# Fitting a minibinder to a DUF892 protein from Deinococcus

The target is a DUF892-containing protein from Deinococcus: MAMQMQDLQALYVHKLQDIYSAEQQALDLMEQSVGLVQTPELQQGIRLHIDQTRQHIQRLDQIFDKLDEEPGGETCEGMRGLVQEAQKLMGQPASPEVLEAGMIACRQAVEHYEIAGYGTARTYAELLGDQEAARLLDQTLEEEKATDEKLSQIARQVNVEAMDA

The starting design is an 88-residue minibinder: SAGLTPEERAEQAELARRMRRELFNFMAEANRYIAALDPKGELDPDILQEFIEKAKAFKKFFEEQEDQELMAAIAQQFIEYLEAKKAQ

A model of the two together, with the target as the first chain:
């Protein structure tokens, strides 16, 4: 039964459901994109983050179980838009180097969206006194930040190569 | 999707997910072929026609699915690209 969003608890549950949808969409996009990547460091990074994202979803399942709430019921429209932009890019006839540069940019936009989402959810969990959820959300948040930093490092090399394509 | 059981919806969603992955892998394969041979003037029209037929099959699959309009449009754009390469 969906509840009206009348207090912070309801907003928190809605935010978690939104993030759950976002994580499933991000996972699907990574699975669509990993075979298009030639740079070994980027490919390895995507495969690692696929595994991390499955763990993020498991942590969300733990949080929902304790809340006695269903994880589904929301479609994250922001992530849907980011996914669609990435898919349009992936469908362009482009050199492999240019495609990889664009894919990194799309991937970083996804990571920053998740960083904002998890930061918000963690703050709500802290204010509501759910310290276990706050810890799990913080763990995921730090993994997303680390992924973003790694993408910035890889981008410095890939973007130079895209200049020569 | 109307009238589908939850199990049938899950199976359809999984098939669509697999077909999206396969579309992008196919396009990457075709693009590697073109990148290797187009600068040499060695594109084989029969191979391009096979790619066109496969791209059309993807387009048809996604046109028959709910909420896959973008995938059908991407496949159509790729058909047009391949036809332009064949016509050179």

The target site combines a helical stretch bearing D28, E31, Q32, G35 and L36, another bearing Q84, Q87, K88, M90 and G91, and a loop from Q92 to S95, followed by P96 and L99. The binder meets it with helices 1 and 3.

Every replacement below is in the binder, and each design builds on the best design so far. All structures and binding effects, however believable, are computed rather than measured.

## 1. R17->Q/L70->E

Where does R17->Q/L70->E land relative to the starting design? Far below it in predicted binding.

At the start, R17 on helix 1 rests against target D28, and L70 on helix 3 against target Q84 and K88. Losing a positive charge near an acid and making a nonpolar contact charged could both be costly, but the model finds no reliable pose in which to check.

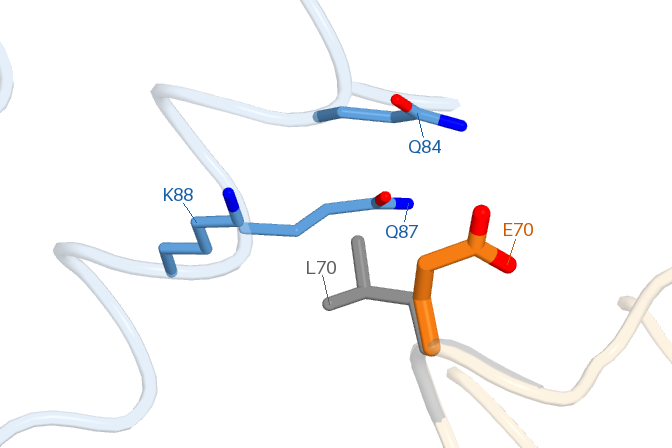
L70->E overlaid on the earlier pose, with the old side chain gray, the new one orange, and target Q84, Q87 and K88 blue. Each close-up shows one of several predicted models, with close polar atoms joined by dashes; the text goes by what most predictions agree on, which may be fewer bonds.

## 2. N25->W/M71->W

Does N25->W/M71->W raise predicted binding? It doesn't; it lowers it sharply.

N25 on helix 1 only grazes target G35 and L36, while M71 on helix 3 lies against target Q87. The tryptophans may be too bulky, though their placement is uncertain.

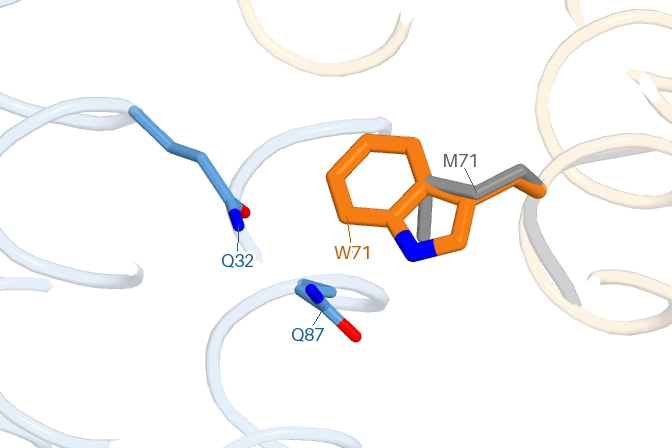
M71->W overlaid on the earlier pose, near target Q32 and Q87.

## 3. L70->V/I74->L

Would L70->V/I74->L help or hurt the modelled interaction? It would hurt badly.

On helix 3, L70 meets target Q84 and K88, and I74 meets target Q87. Both positions stay hydrophobic, yet no convincing complex emerges, suggesting that shape matters at one or both.

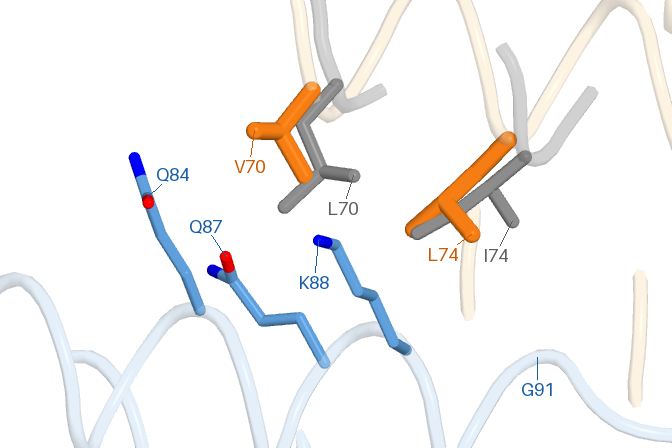
L70->V/I74->L beside target Q84, Q87, K88 and G91.

## 4. Q77->H

Is the binder expected to bind better with Q77->H? No, much worse.

Q77 on helix 3 merely brushes target G91, Q92 and P93, yet histidine here is enough to leave the binder without a dependable pose. Such light contacts do not explain so large a loss.

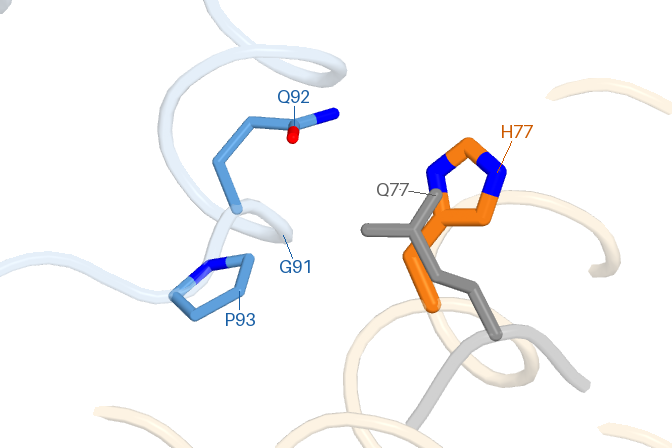
Q77->H beside target G91, Q92 and P93.

## 5. R21->I

What is the verdict on R21->I: tighter, looser or the same? Tighter, the prediction says.

R21 on helix 1 lies against target E31, whereas isoleucine contacts both E31 and Q32. A compact, branched side chain probably fits their carbon stems better than a flexible arginine, despite the nearby negative charge. R21->I is carried forward.

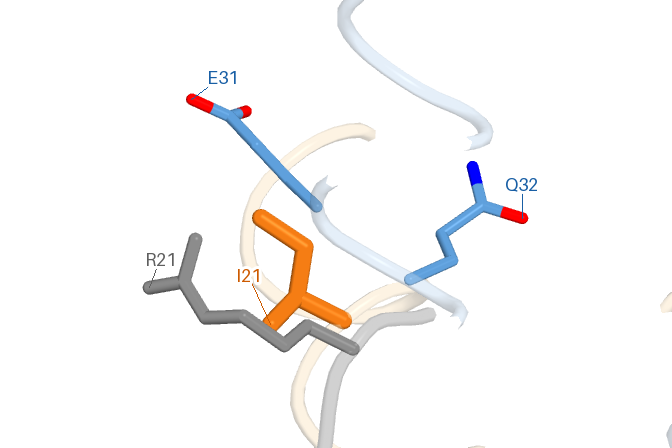
R21->I beside target E31 and Q32.

## 6. L70->E/Q77->D

True or false: L70->E/Q77->D would outperform the best design so far? False, it is predicted to underperform.

Binder E70 contacts and hydrogen-bonds to target Q84 but gives up leucine's contact with K88. Binder Q77 now hydrogen-bonds to the backbone of target G91, whereas the shorter aspartate, which lacks a side-chain donor, makes no lasting contact. The new bond apparently fails to cover these losses.

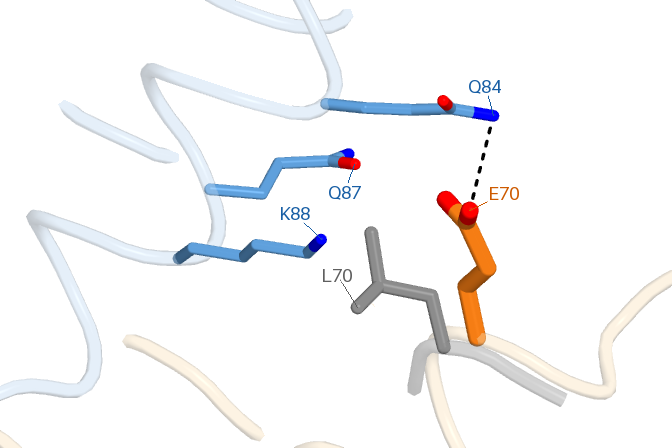
L70->E beside target Q84, Q87 and K88.

## 7. I21->A/Q77->H

Where does I21->A/Q77->H land relative to the best design so far? Far below it in computed binding.

Alanine hardly reaches target E31 and Q32, which isoleucine covers, and histidine loses the bond to the target G91 backbone. Since Q77->H alone is damaging in design 4, alanine's share of the loss is unclear.

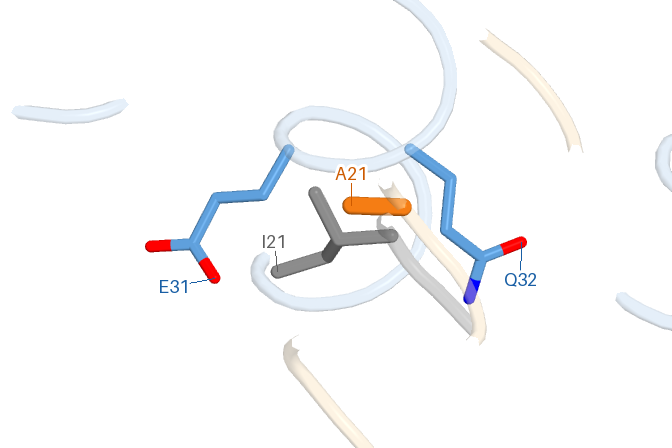
I21->A beside target E31 and Q32.

## 8. F24->T/N31->Y

Does F24->T/N31->Y raise modelled binding? It doesn't; binding falls steeply.

F24 on helix 1 spans both helical stretches of the site through target Q32, Q87 and M90. The pose shifts, and threonine reaches only target Q32 and L36. Further along helix 1, tyrosine replaces a faint contact with a hydrogen bond to the target Q92 backbone and packing against P93. That gain seems too small to offset the lost bridge.

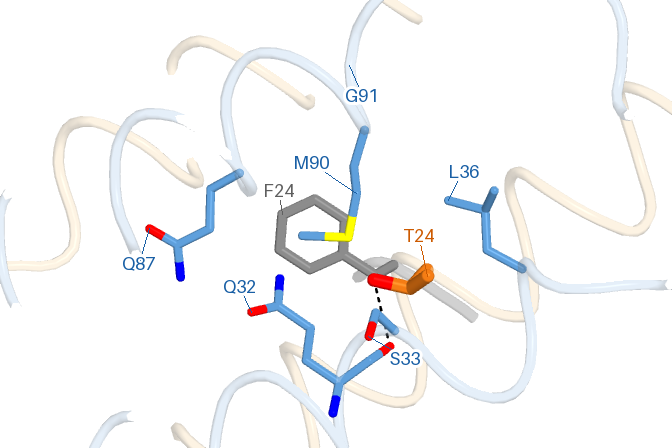
F24->T among target Q32, L36, Q87 and M90.

## 9. F24->M/N31->M

Would F24->M/N31->M help or hurt? It is predicted to hurt a great deal.

Binder F24 presents a flat, rigid ring to target Q32, Q87 and M90, while binder N31 skims target Q92. Flexible methionine may be a poor substitute for the ring, but the new pose is unresolved and either replacement could be responsible.

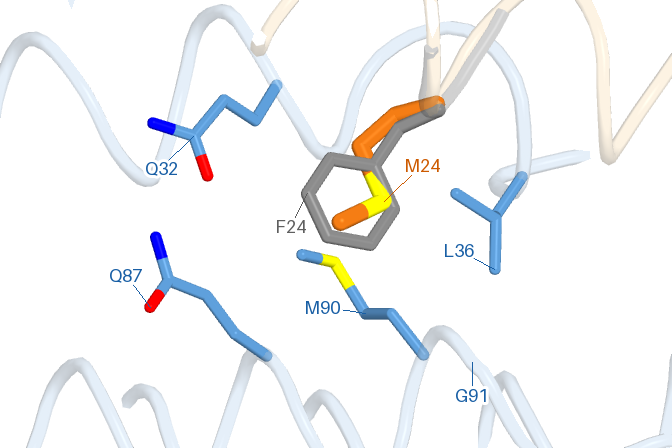
F24->M overlaid on the earlier pose, among target Q32, L36, Q87 and M90.

## 10. M27->L/A28->G

Does the binder bind better with M27->L/A28->G? Yes, better, according to the prediction.

On helix 1, leucine only grazes target G91, as methionine does in the best design so far, and glycine loses most of alanine's contact with target L36. The gains lie elsewhere: binder N31 now hydrogen-bonds to the backbone of target Q92 and A94 and rests against P93. Perhaps the pair lets the helix settle nearer the loop. Both replacements are kept.

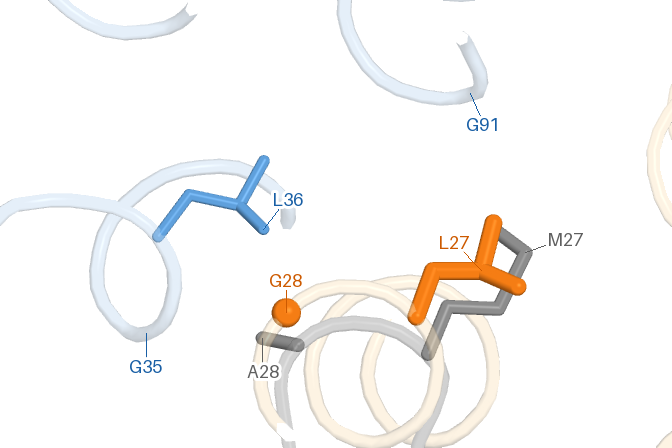
M27->L/A28->G beside target G35, L36 and G91.

## 11. F24->K/L70->A

Is predicted binding tighter, looser or the same with F24->K/L70->A? Much looser.

A charged chain replaces the ring against target Q32, Q87 and M90, and a methyl group replaces the leucine side chain against target Q84 and K88. No trustworthy pose results, plausibly because both helices lose packing.

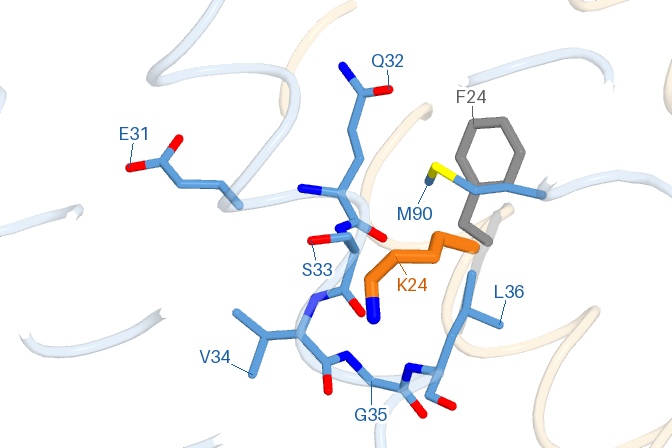
F24->K overlaid on the earlier pose, near target E31, Q32, L36 and M90.

## 12. R17->M/F24->A

True or false: R17->M/F24->A would beat the best design so far? False, its computed binding falls far short.

Binder R17 now touches target D28 and forms a salt bridge with E31, which neutral methionine cannot do. Alanine is unlikely to span target Q32, Q87 and M90 as phenylalanine does. Both losses could matter, though the model cannot place this binder reliably.

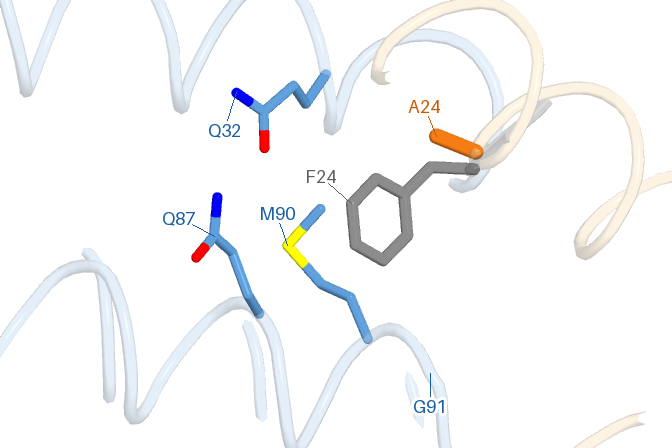
F24->A overlaid on the earlier pose, near target Q32, Q87, M90 and G91.

## 13. R20->G/F78->T

Where does R20->G/F78->T land relative to the best design so far? Far below it in predicted affinity.

R20 on helix 1 leans on target Q32, and F78 on helix 3 on target P93. Glycine removes a side chain and may loosen the helix, while threonine offers the proline much less surface. With no settled pose, these explanations remain tentative.

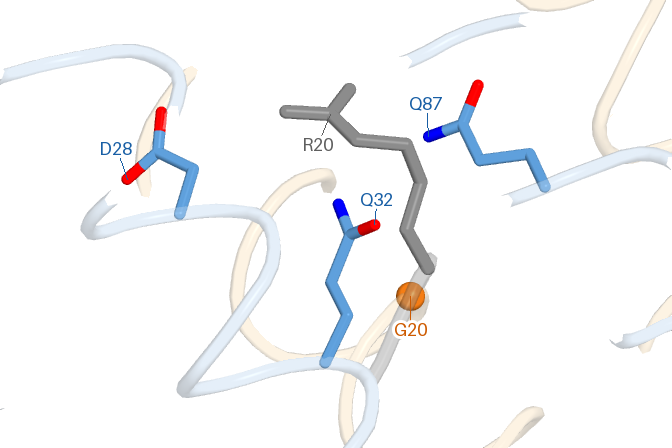
R20->G beside target D28, Q32 and Q87.

## 14. N31->Q/A35->S

Does N31->Q/A35->S raise predicted binding? It doesn't; binding is about flat.

Binder Q31 keeps the backbone bond to target A94 and packs there, but loses the Q92 bond and P93 contact. On the same helix, serine only brushes target S95 and P96, where alanine sits against S95. Elsewhere, binder F24 gains target L36 and binder Q77 bonds to the target G91 backbone, while binder R32 and F78 lose target P96 and P93, respectively. The changes appear to cancel, and neither replacement is kept.

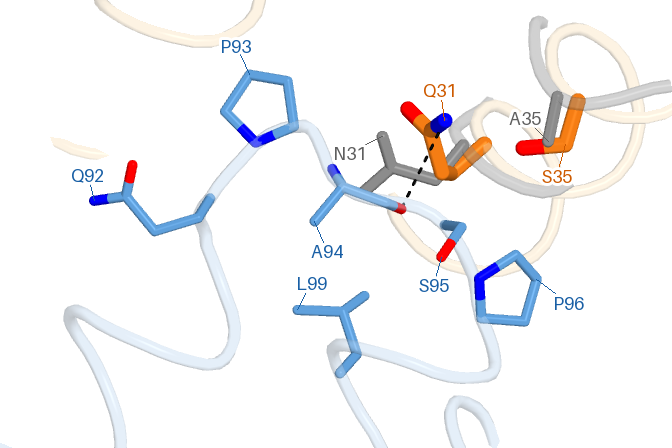
N31->Q/A35->S beside target Q92 through P96 and L99.

## 15. F24->Y/A35->W/F78->W

Would F24->Y/A35->W/F78->W help or hurt the modelled interaction? It would help.

Binder Y24 keeps phenylalanine's contacts, adds target L36 and hydrogen-bonds to the target Q87 backbone. Binder W35 covers target P93 through P96, where alanine meets only S95. Binder W78 stays against target P93 and bonds to the G91 backbone.

Binder Q77 also gains a bond to target Q92, although binder N31, R32 and I74 lose packing against target P93, P96 and Q87, respectively. Broad rings with hydrogen-bond donors seem to suit this exposed backbone, but no single replacement can take the credit. All three are carried forward.

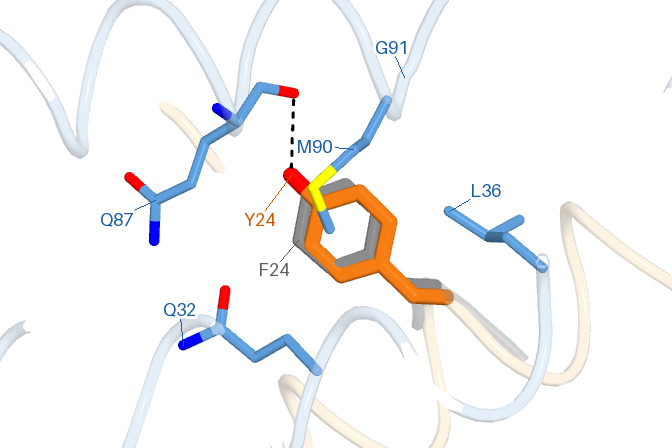
F24->Y among target Q32, L36, Q87, M90 and G91.

## 16. L70->T/Q77->V/Y81->V

What is the verdict on L70->T/Q77->V/Y81->V: tighter, looser or the same? Far looser, as computed.

On helix 3, T70 keeps target K88 but loses Q84. Binder V77 cannot form glutamine's bond to target Q92 and scarcely reaches P93, while binder V81 retains tyrosine's contact with that proline. Binder R20 gains a salt bridge to target D28, apparently too little compensation. These beta-branched residues may also destabilize the helix.

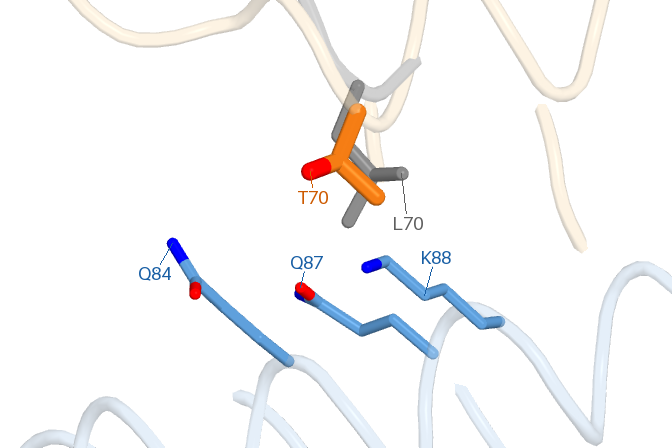
L70->T beside target Q84, Q87 and K88.

## What this target wants from a binder

Design 15 is the best overall, carrying R21->I/F24->Y/M27->L/A28->G/A35->W/F78->W. Its interface is modelled with confidence, and it is predicted to bind far better than the start.

Its sequence is: SAGLTPEERAEQAELARRMRIELYNFLGEANRYIWALDPKGELDPDILQEFIEKAKAFKKFFEEQEDQELMAAIAQQWIEYLEAKKAQ

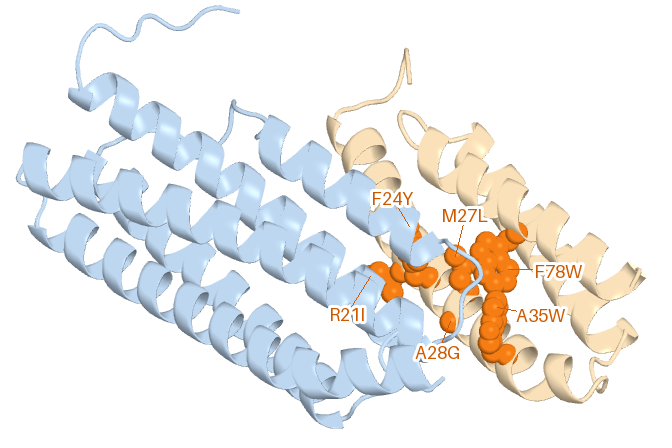
The final complex, with the target pale blue, the binder pale orange and side chains that differ from the start as orange spheres.

On binder helix 1, the predictions favor an aromatic ring at position 24, bridging target Q32 and L36 to Q87 and M90, and isoleucine at position 21, the only improvement tested alone. Binder arginines 17, 20 and 32 engage target D28, E31, Q32 and the G35 backbone. Binder L27 and G28 are favored as a pair.

Around the target loop, they favor hydrogen-bond donors and broad rings: binder N31 and Q77 supply amides, while W35, W78 and Y81 surround target P93. Binder L70, M71 and I74 add nonpolar packing along the target helix from Q84 to G91.

The predictions argue against histidine at binder position 77. Designs that otherwise replace Q77, remove the ring at 24, or replace L70, R17 or R20 also lose predicted binding, though each of those replacements comes with others, so its own cost is uncertain.